The binder covers a largely helical surface of a DUF924 domain-containing protein from Leptolyngbya, where aromatic and aliphatic side chains lie among polar groups and bordering loops. It is a helical minibinder of 68 residues.

Target sequence: MNQPTSMHQVLNYWFEYCPSNAVLAQLPNLNDSFDRWFGGKEDDIQQSLWDSVSPETETWTDTLEGQLARVILYDQITRGCFRRTARAFAFDEQALFWANRFLESTPLGDMGLASPICLSHQFMVLICLSHSENKETQERSLHLSQQFAQEVLTQNWLSEKVKQQLAQVDPEAQQHHKVIQHFGRFPHRNRALNRQSTPEEEQFLQGNLPQWMYSQQQSL

Starting binder: PTEEERREVMEKLRERLKSFGGYESDEEADDFIDKYGFEDYNYGFLESLVDADDDEDLFFKLMFALMH

Co-folded model of the target and the binder:
């Protein structure tokens, strides 16, 4: 009998090797704090996690762990399972709800080593925020990502590599914000979402896109 | 970039993925490339993957690109 996916299964899958800032402080590289596998059977694991849970049946607690697990499930596991389809984005509103709830519970004001909130966890929540097509949310993403990156660069307990990697959330958020400011939506999603592109969006899509757009763009 | 230049960078990417440790054959590396459609990515990004400093740098570039 298949058991429903637990929040701990999601968190262990994504963050097993970095549950805290104390562990992060010992890592030479940020990717050691996340799942470090892309090959073979990891896609089967993501699909298995998704298949045994649904938004209507998950009863995870409204704790920081439950909030984070939902962000990963609805923002990242969906993108892995349903890449280049409308379903990859179908749960973005739920992901954003839980990301905002996480940020309300843990404002970015305490980012030191002793903080109960691991910086790699906050990094993922900020990535989620940048996926919104809402202009107000994109303003929050831009501001918070800049604040996060500036603070990360002052954290002497992190390796220089990890500082630089975590700080990448700022230029990434800037690029997402620029697209939403210009078009009001992410044009690279139009085909997957069965949305008619405007002529300006078509011209944009025919050029060299920001690299982060290709993972979800259907071939033209 | 020319069609030949794209073919060359994709061949180098296949070899780079095999050194990553999760892809032990051309078929496994090609399956990964096809699954994520890397042949459609811009040439500069593909070069950055091939030219990654080490396996950890490659992994971060892949992870970050696929998070979106």
């Amino acid at each position: 009998m298949n058991q429903p996916t637990s929040m701990h299964q999601v968190l262990n899958y994504w963050f097993e090797y970095c549950p805290s800032n104390a562990v992060l402080a010992q890592l030479p590289n940020l990717n050691d704090s996340f799942d470090r596998w892309f090959g073979g059977k990891e896609d089967d694991i993501q699909q298995s996690l998704w298949d045994s849970v649904s938004p209507e049946t998950e009863t995870w607690t409204d704790t920081l762990e439950g909030q984070l697990a939902r962000v990963i499930l609805y923002d990242q596991i969906t993108r892995g399972c349903f890449r280049r389809t409308a379903r990859a984005f179908a749960f973005d509103e739920q992901a954003l709800f839980w990301a905002n709830r996480f940020l309300e519970s843990t404002p970015l004001g305490d980012m030191g080593l002793a903080s109960p909130i691991c910086l790699s966890h906050q990094f993922m929540v900020l990535i989620c925020l940048s996926h919104s097509e809402n202009k107000e949310t994109q303003e929050r993403s831009l501001h918070l990502s800049q604040q996060f990156a500036q603070e990360v660069l002052t954290q002497n307990w992190l390796s220089e590599k990890v500082k630089q990697q975590l700080a990448q959330v700022d230029p990434e958020a800037q690029q997402h914000h620029k697209v939403i400011q210009h078009f009001g939506r992410f044009p690279h999603r139009n085909r997957a979402l069965n949305r008619q592109s405007t002529p300006e969006e078509e011209q944009f899509l025919q050029g060299n896109l920001p690299q982060w757009m290709y993972s979800q763009q259907q071939s033209l | 970039p020319t069609e030949e230049e794209r073919r060359e960078v994709m061949e180098k990417l296949r070899e780079r993925l095999k050194s990553f440790g999760g892809y032990e054959s051309d078929e496994e590396a090609d399956d990964f490339i096809d699954k994520y459609g890397f042949e459609d990515y811009n040439y500069g990004f593909l070069e950055s993957l091939v030219d990654a400093d080490d396996d950890e740098d490659l992994f971060f570039k892949l992870m970050f690109a696929l998070m979106h």

All structures and outcomes here come from computational prediction, and none has been tested by experiment. Each variant is built on the best design so far, called the template, and is compared with it.

## Position 41

Asparagine in place of the binder's Tyr41 is predicted to impair binding severely. From its loop, the tyrosine rests against target Tyr214 and hydrogen-bonds to the backbone of Ser215. Asparagine makes no lasting contact with the target, probably because its small amide cannot supply the reach and flat surface of a ring. The starting design remains the template.

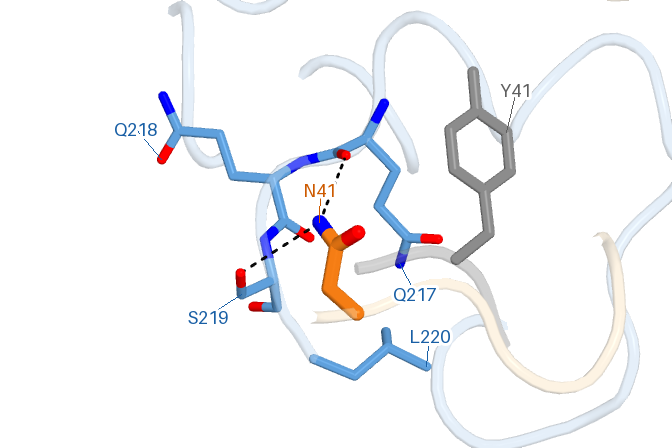
Asparagine in place of Tyr41 near target Gln217 and Ser219, with the earlier binder overlaid on the new pose, the old side chain gray, the new one orange and target residues blue. Each close-up shows one of several predicted models, with close polar atoms joined by dashes; a bond that most other predictions lack is treated as absent in the text.

## Positions 36 and 67

Leucine in place of both Tyr36 and Met67 is computed to be highly unfavorable. In the template's second helix, Tyr36 lies against target Arg83 and hydrogen-bonds to Asp43 and, through backbone, to Arg84. Met67, in the fourth helix, meets target Gln76 and Met124. The variant cannot be placed reliably on the target. Lost aromatic surface or the branched shape of leucine could matter, but the two replacements cannot be judged separately.

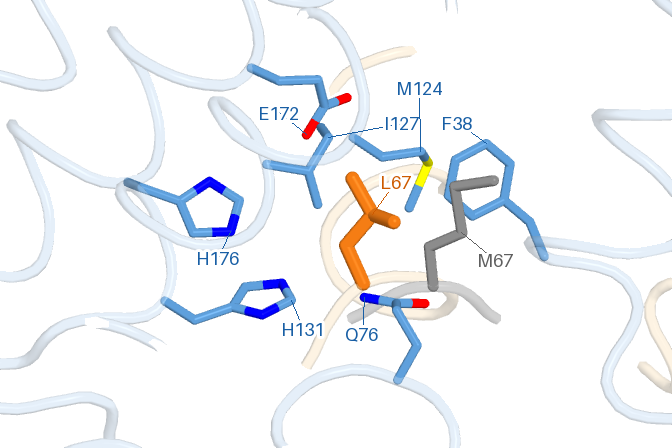
Leucine in place of Met67, with target Phe38, Gln76, Met124 and Ile127.

## Positions 60 and 64

With asparagine in place of both Phe60 and Phe64, the binder is far less likely to bind, by the model. The two rings sit one turn apart on the fourth helix. Phe60 covers target Gln165 and Gln168, while Phe64 touches Phe123, Ile127, Gln168 and Glu172. With small amides there, no dependable arrangement emerges. This patch appears to need nonpolar bulk, even though much of it is polar.

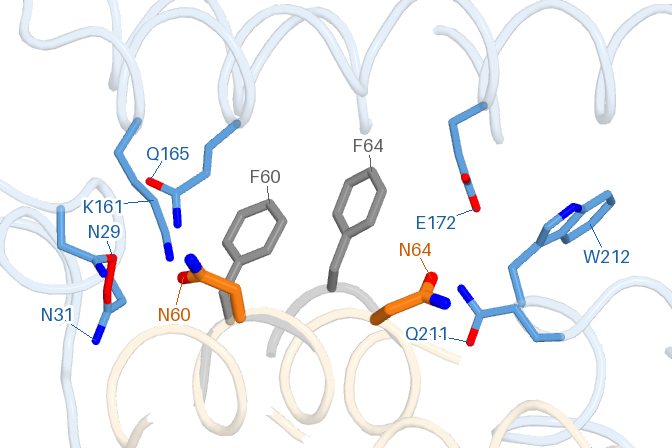
Asparagine in place of Phe60 and Phe64, overlaid on the template's pose near target Lys161, Gln165 and Glu172.

## Positions 35 and 37

Arginine in place of Lys35, together with asparagine in place of Gly37, is predicted to improve binding. Arginine keeps the lysine's salt bridge to target Asp43, and the position gains a backbone hydrogen bond with Arg84. In the loop after the second helix, glycine only grazes target Arg84. Asparagine lies against it, hydrogen-bonds to it, and also bonds to the backbone of Tyr214 and Gln217. The added polar links plausibly explain the gain, though neither replacement can take sole credit. This variant becomes the template.

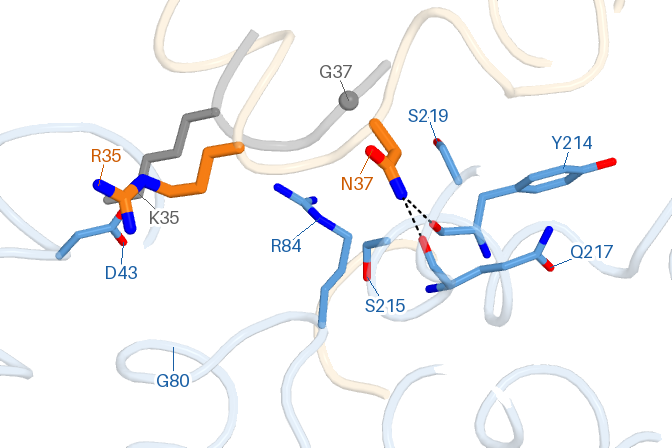
Arginine in place of Lys35 and asparagine in place of Gly37, with target Asp43, Arg84, Tyr214 and Gln217.

## Position 41 on this template

Asparagine in place of Tyr41 is again predicted to be very harmful. Here the tyrosine contacts target Gln211 and Tyr214 and bonds to the Ser215 backbone, whereas asparagine merely brushes Gly207 and Tyr214. The binder's Glu56 gains a salt bridge with target Lys161, but this apparently cannot make up for the missing ring.

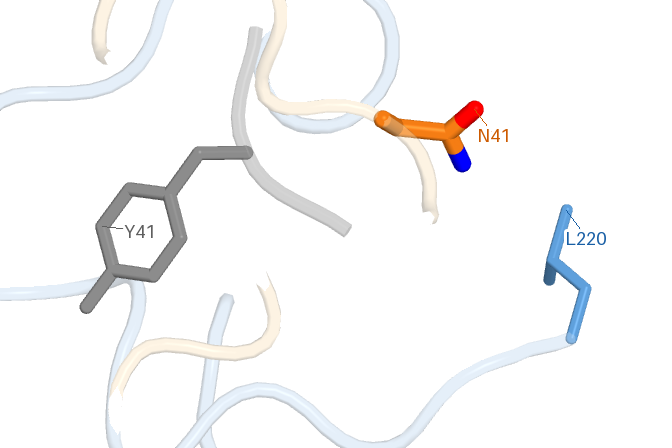
Asparagine in place of Tyr41 near target Leu220, with the earlier binder overlaid on the new pose.

## Position 64

The variant with alanine in place of Phe64 is much less likely to bind, by the model. Phenylalanine spans target Phe123, Gln168 and Glu172, and once it is cut back to a methyl group the binder's placement becomes uncertain. Alanine suits helices well, so lost packing is a likelier cause than a weakened helix.

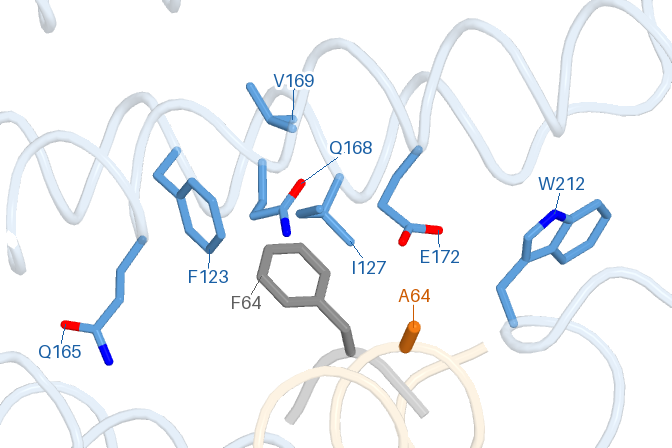
Alanine in place of Phe64, with target Phe123, Ile127, Gln168 and Glu172.

## Position 37

Aspartate in place of Asn37 is computed to be strongly unfavorable. It stays against target Arg84 and forms a salt bridge with it, but the hydrogen bonds to the backbone of Tyr214 and Gln217 disappear. An amide can donate hydrogen bonds to backbone carbonyls and a carboxylate cannot, which may be why the charge pair is a poor exchange.

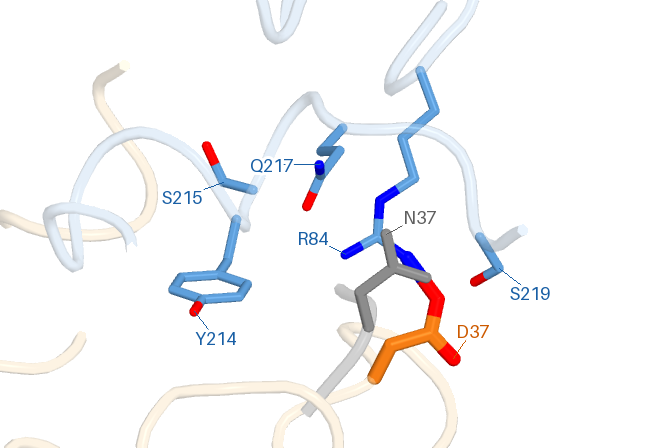
Aspartate in place of Asn37, with target Arg84, Tyr214 and Gln217.

## Position 35

Glutamate in place of Arg35 is predicted to impair binding greatly. Arginine, like the original lysine, pairs with target Asp43 and packs against it. Glutamate would bring like charges together, and that repulsion may be why the model settles on no convincing complex.

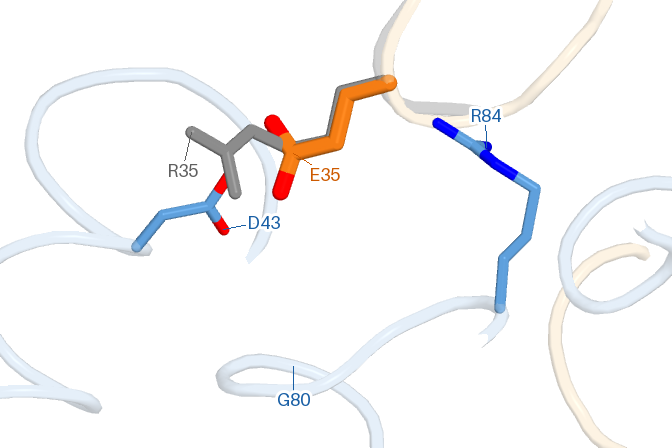
Glutamate in place of Arg35, overlaid on the template's pose beside target Asp43 and Arg84.

## Position 65

Tyrosine in place of Ala65 is predicted to be very harmful. The alanine, on the fourth helix, lightly touches target Gln211, Trp212 and Ser215. Tyrosine packs against Glu172, Gln211 and Trp212 and hydrogen-bonds to Glu172. Elsewhere, however, the binder's Phe20, Tyr23 and Tyr36 lose contacts with target Arg36, Gly40 and Ser215, respectively. The local gains do not explain the outcome; the large ring may shift the binder's seating.

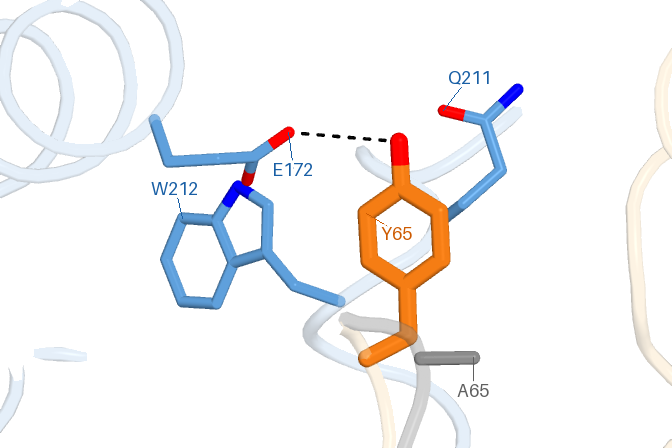
Tyrosine in place of Ala65, with target Glu172, Gln211 and Trp212.

## A second look at position 64

Tyrosine in place of Phe64 is computed to be highly unfavorable. The ring still meets target Gln168 and Glu172 but no longer packs against Phe123, and its hydroxyl finds no hydrogen-bond partner on the target. Together with the alanine variant, this suggests a site that needs a ring yet tolerates a polar tip poorly.

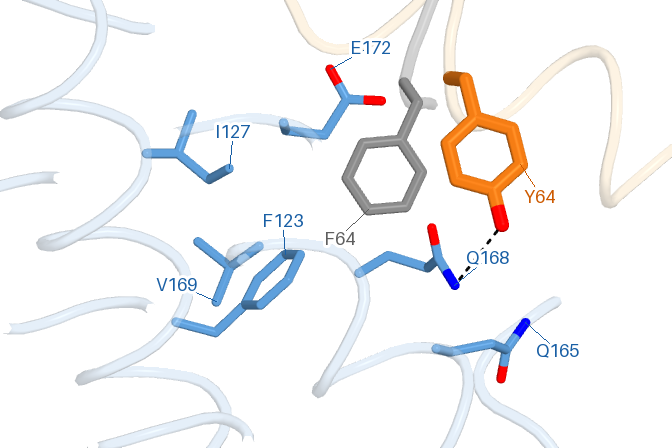
Tyrosine in place of Phe64, with target Phe123, Ile127, Gln168 and Glu172.

## Positions 32 and 62

Methionine in place of Phe32, with glycine in place of Leu62, leaves the binder far less likely to bind, by the model. Phe32, on the second helix, lies against target Phe38 and Gly39, while Leu62, on the fourth, only skims Phe38. The variant has no well-defined position on the target. Methionine gives up ring-to-ring packing and glycine tends to loosen a helix, so either or both could be responsible.

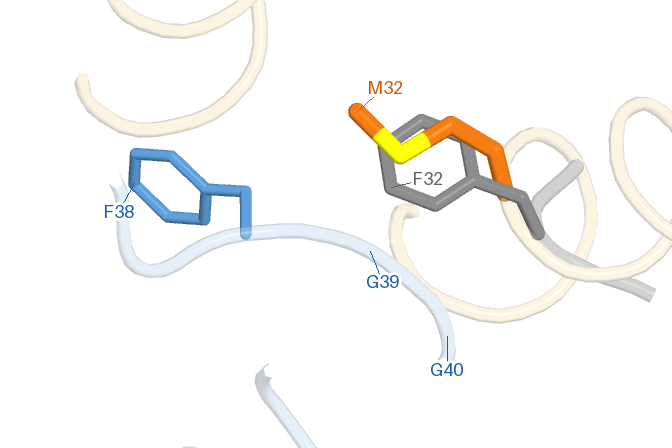
Methionine in place of Phe32, overlaid on the template's pose near target Phe38, Gly39 and Gly40.

## Position 36

Threonine in place of Tyr36 is predicted to impair binding severely. The tyrosine fits against target Phe38, Arg83 and Ser215 and hydrogen-bonds to Asp43. Threonine retains a hydroxyl but is probably too short to bridge these residues, and the modelled complex becomes unreliable, as it does in the pair that puts leucine here.

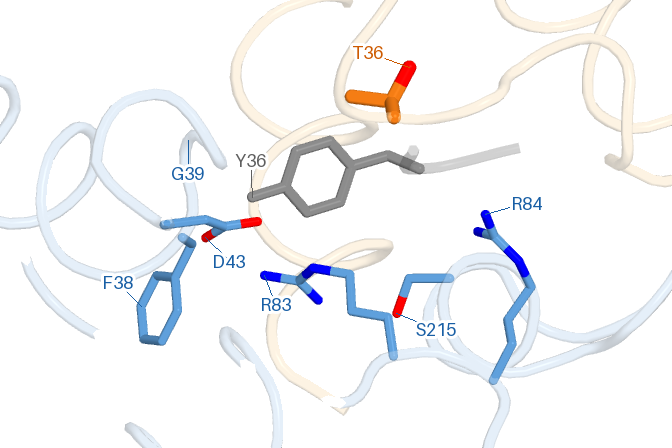
Threonine in place of Tyr36, with target Phe38, Asp43, Arg83 and Ser215.

## Positions 20 and 67

Tyrosine in place of Phe20, combined with leucine in place of Met67, is computed to be strongly unfavorable. Phe20, on the first helix, rests on target Arg36, whereas tyrosine only grazes Asp35. At position 67, leucine keeps the contacts with target Phe123 and Ile127 and the backbone bond to Gln76, but trades Met124 for Phe38. The binder's Tyr36 and Asn37 also lose hydrogen bonds to target Asp43 and Arg84. Leucine can evidently be accommodated in the model, but its share of the penalty is unknown.

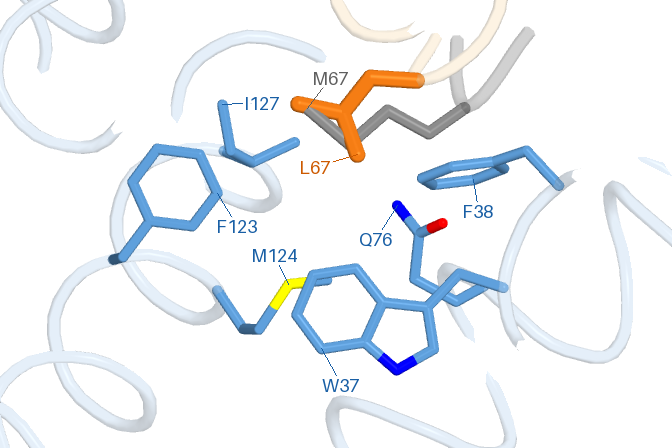
Leucine in place of Met67, with target Phe38, Gln76, Phe123, Met124 and Ile127.

## Position 32

Tyrosine in place of Phe32 is predicted to be harmful. Phenylalanine packs against target Phe38 and Gly39. Tyrosine hydrogen-bonds to the Phe38 backbone and lies over Gly39 and Gly40, giving up the packing on Phe38, while the binder's Phe59 loses contact with target Trp37. The new bond seems not to repay the lost aromatic contact.

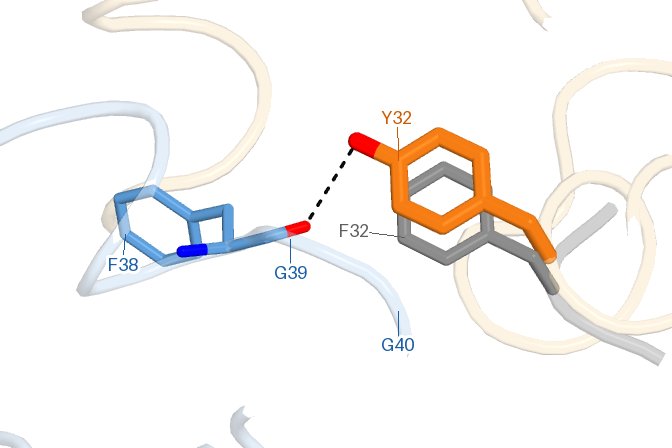
Tyrosine in place of Phe32, with target Phe38, Gly39 and Gly40.

## The side chain at position 41

Phenylalanine in place of Tyr41 is predicted to be helpful. The hydrogen bond to the backbone of target Ser215 goes, as does the packing on Gln211, but the ring stays on Tyr214 and now packs against Ser215. The binder's Asn37 also loses its hydrogen bond to target Arg84. Set beside the asparagine variants, this suggests that the ring matters and the hydroxyl is dispensable, although the contacts do not show why removing it helps. This variant becomes the template.

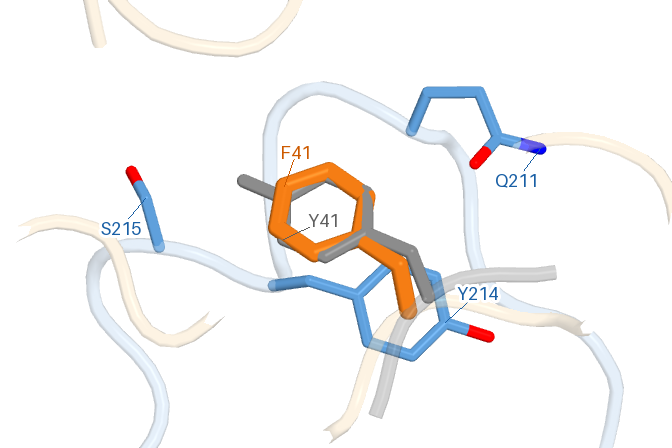
Phenylalanine in place of Tyr41, with target Gln211, Tyr214 and Ser215.

## Positions 21 and 66

Leucine in place of Gly21, with phenylalanine in place of Leu66, is computed to be unfavorable. On the first helix, glycine lightly touches target Phe34, Gly40 and Lys41, and leucine does no more than brush Asp35 and Gly39. On the fourth, phenylalanine repeats Leu66's packing on target Phe38 and its backbone bond to Arg83. The added bulk brings no new packing at either position, while the binder's Phe41 and Phe59 lose contact with target Ser215 and Trp37. Neither replacement can be singled out.

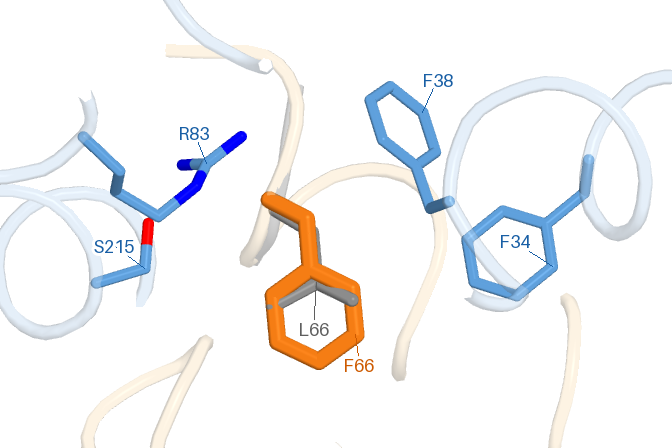
Phenylalanine in place of Leu66, with target Phe34, Phe38, Arg83 and Ser215.

## The design and its interface

The best design carries arginine in place of Lys35, asparagine in place of Gly37 and phenylalanine in place of Tyr41. It is more likely to bind than the starting design, by the model, and its interface is predicted with confidence.

Final binder: PTEEERREVMEKLRERLKSFGGYESDEEADDFIDRYNFEDFNYGFLESLVDADDDEDLFFKLMFALMH

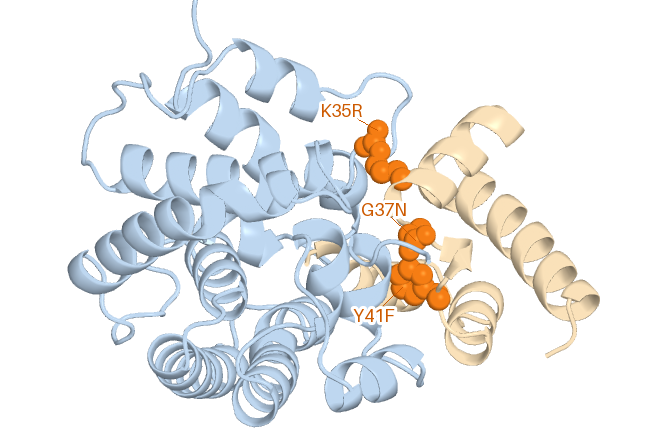
The whole complex, with the target pale blue, the binder pale orange and side chains that differ from the start shown as orange spheres.

The predictions favor a broad nonpolar face on the binder's fourth helix. Phe59, Met63, Leu66 and Met67 cover the target's patch around Trp37, Phe38 and Phe123, with Phe60 and Phe64 reaching toward Gln168. His68 ends the chain with hydrogen bonds to target His131, Glu172 and His176. Of these positions, only 64 is varied alone, and it favors phenylalanine over both alanine and tyrosine.

On the second helix and following loop, the predictions favor phenylalanine at 32, against target Phe38, and at 41, against Tyr214, with tyrosine at 36 between Phe38, Arg83 and Ser215. Position 37 suits a neutral amide that can bond to the target's backbone at Tyr214 and Gln217. Position 35 suits a positive side chain, although its salt bridge to target Asp43 is not seen in the final model.

The replacements to avoid, by the model, are small side chains at 36, 41 and 64, hydroxyls on the rings at 32, 41 and 64, acids at 35 and 37, and a bulky ring at 65. On this surface, a new hydrogen bond or salt bridge is not predicted to pay when it costs existing packing or backbone links.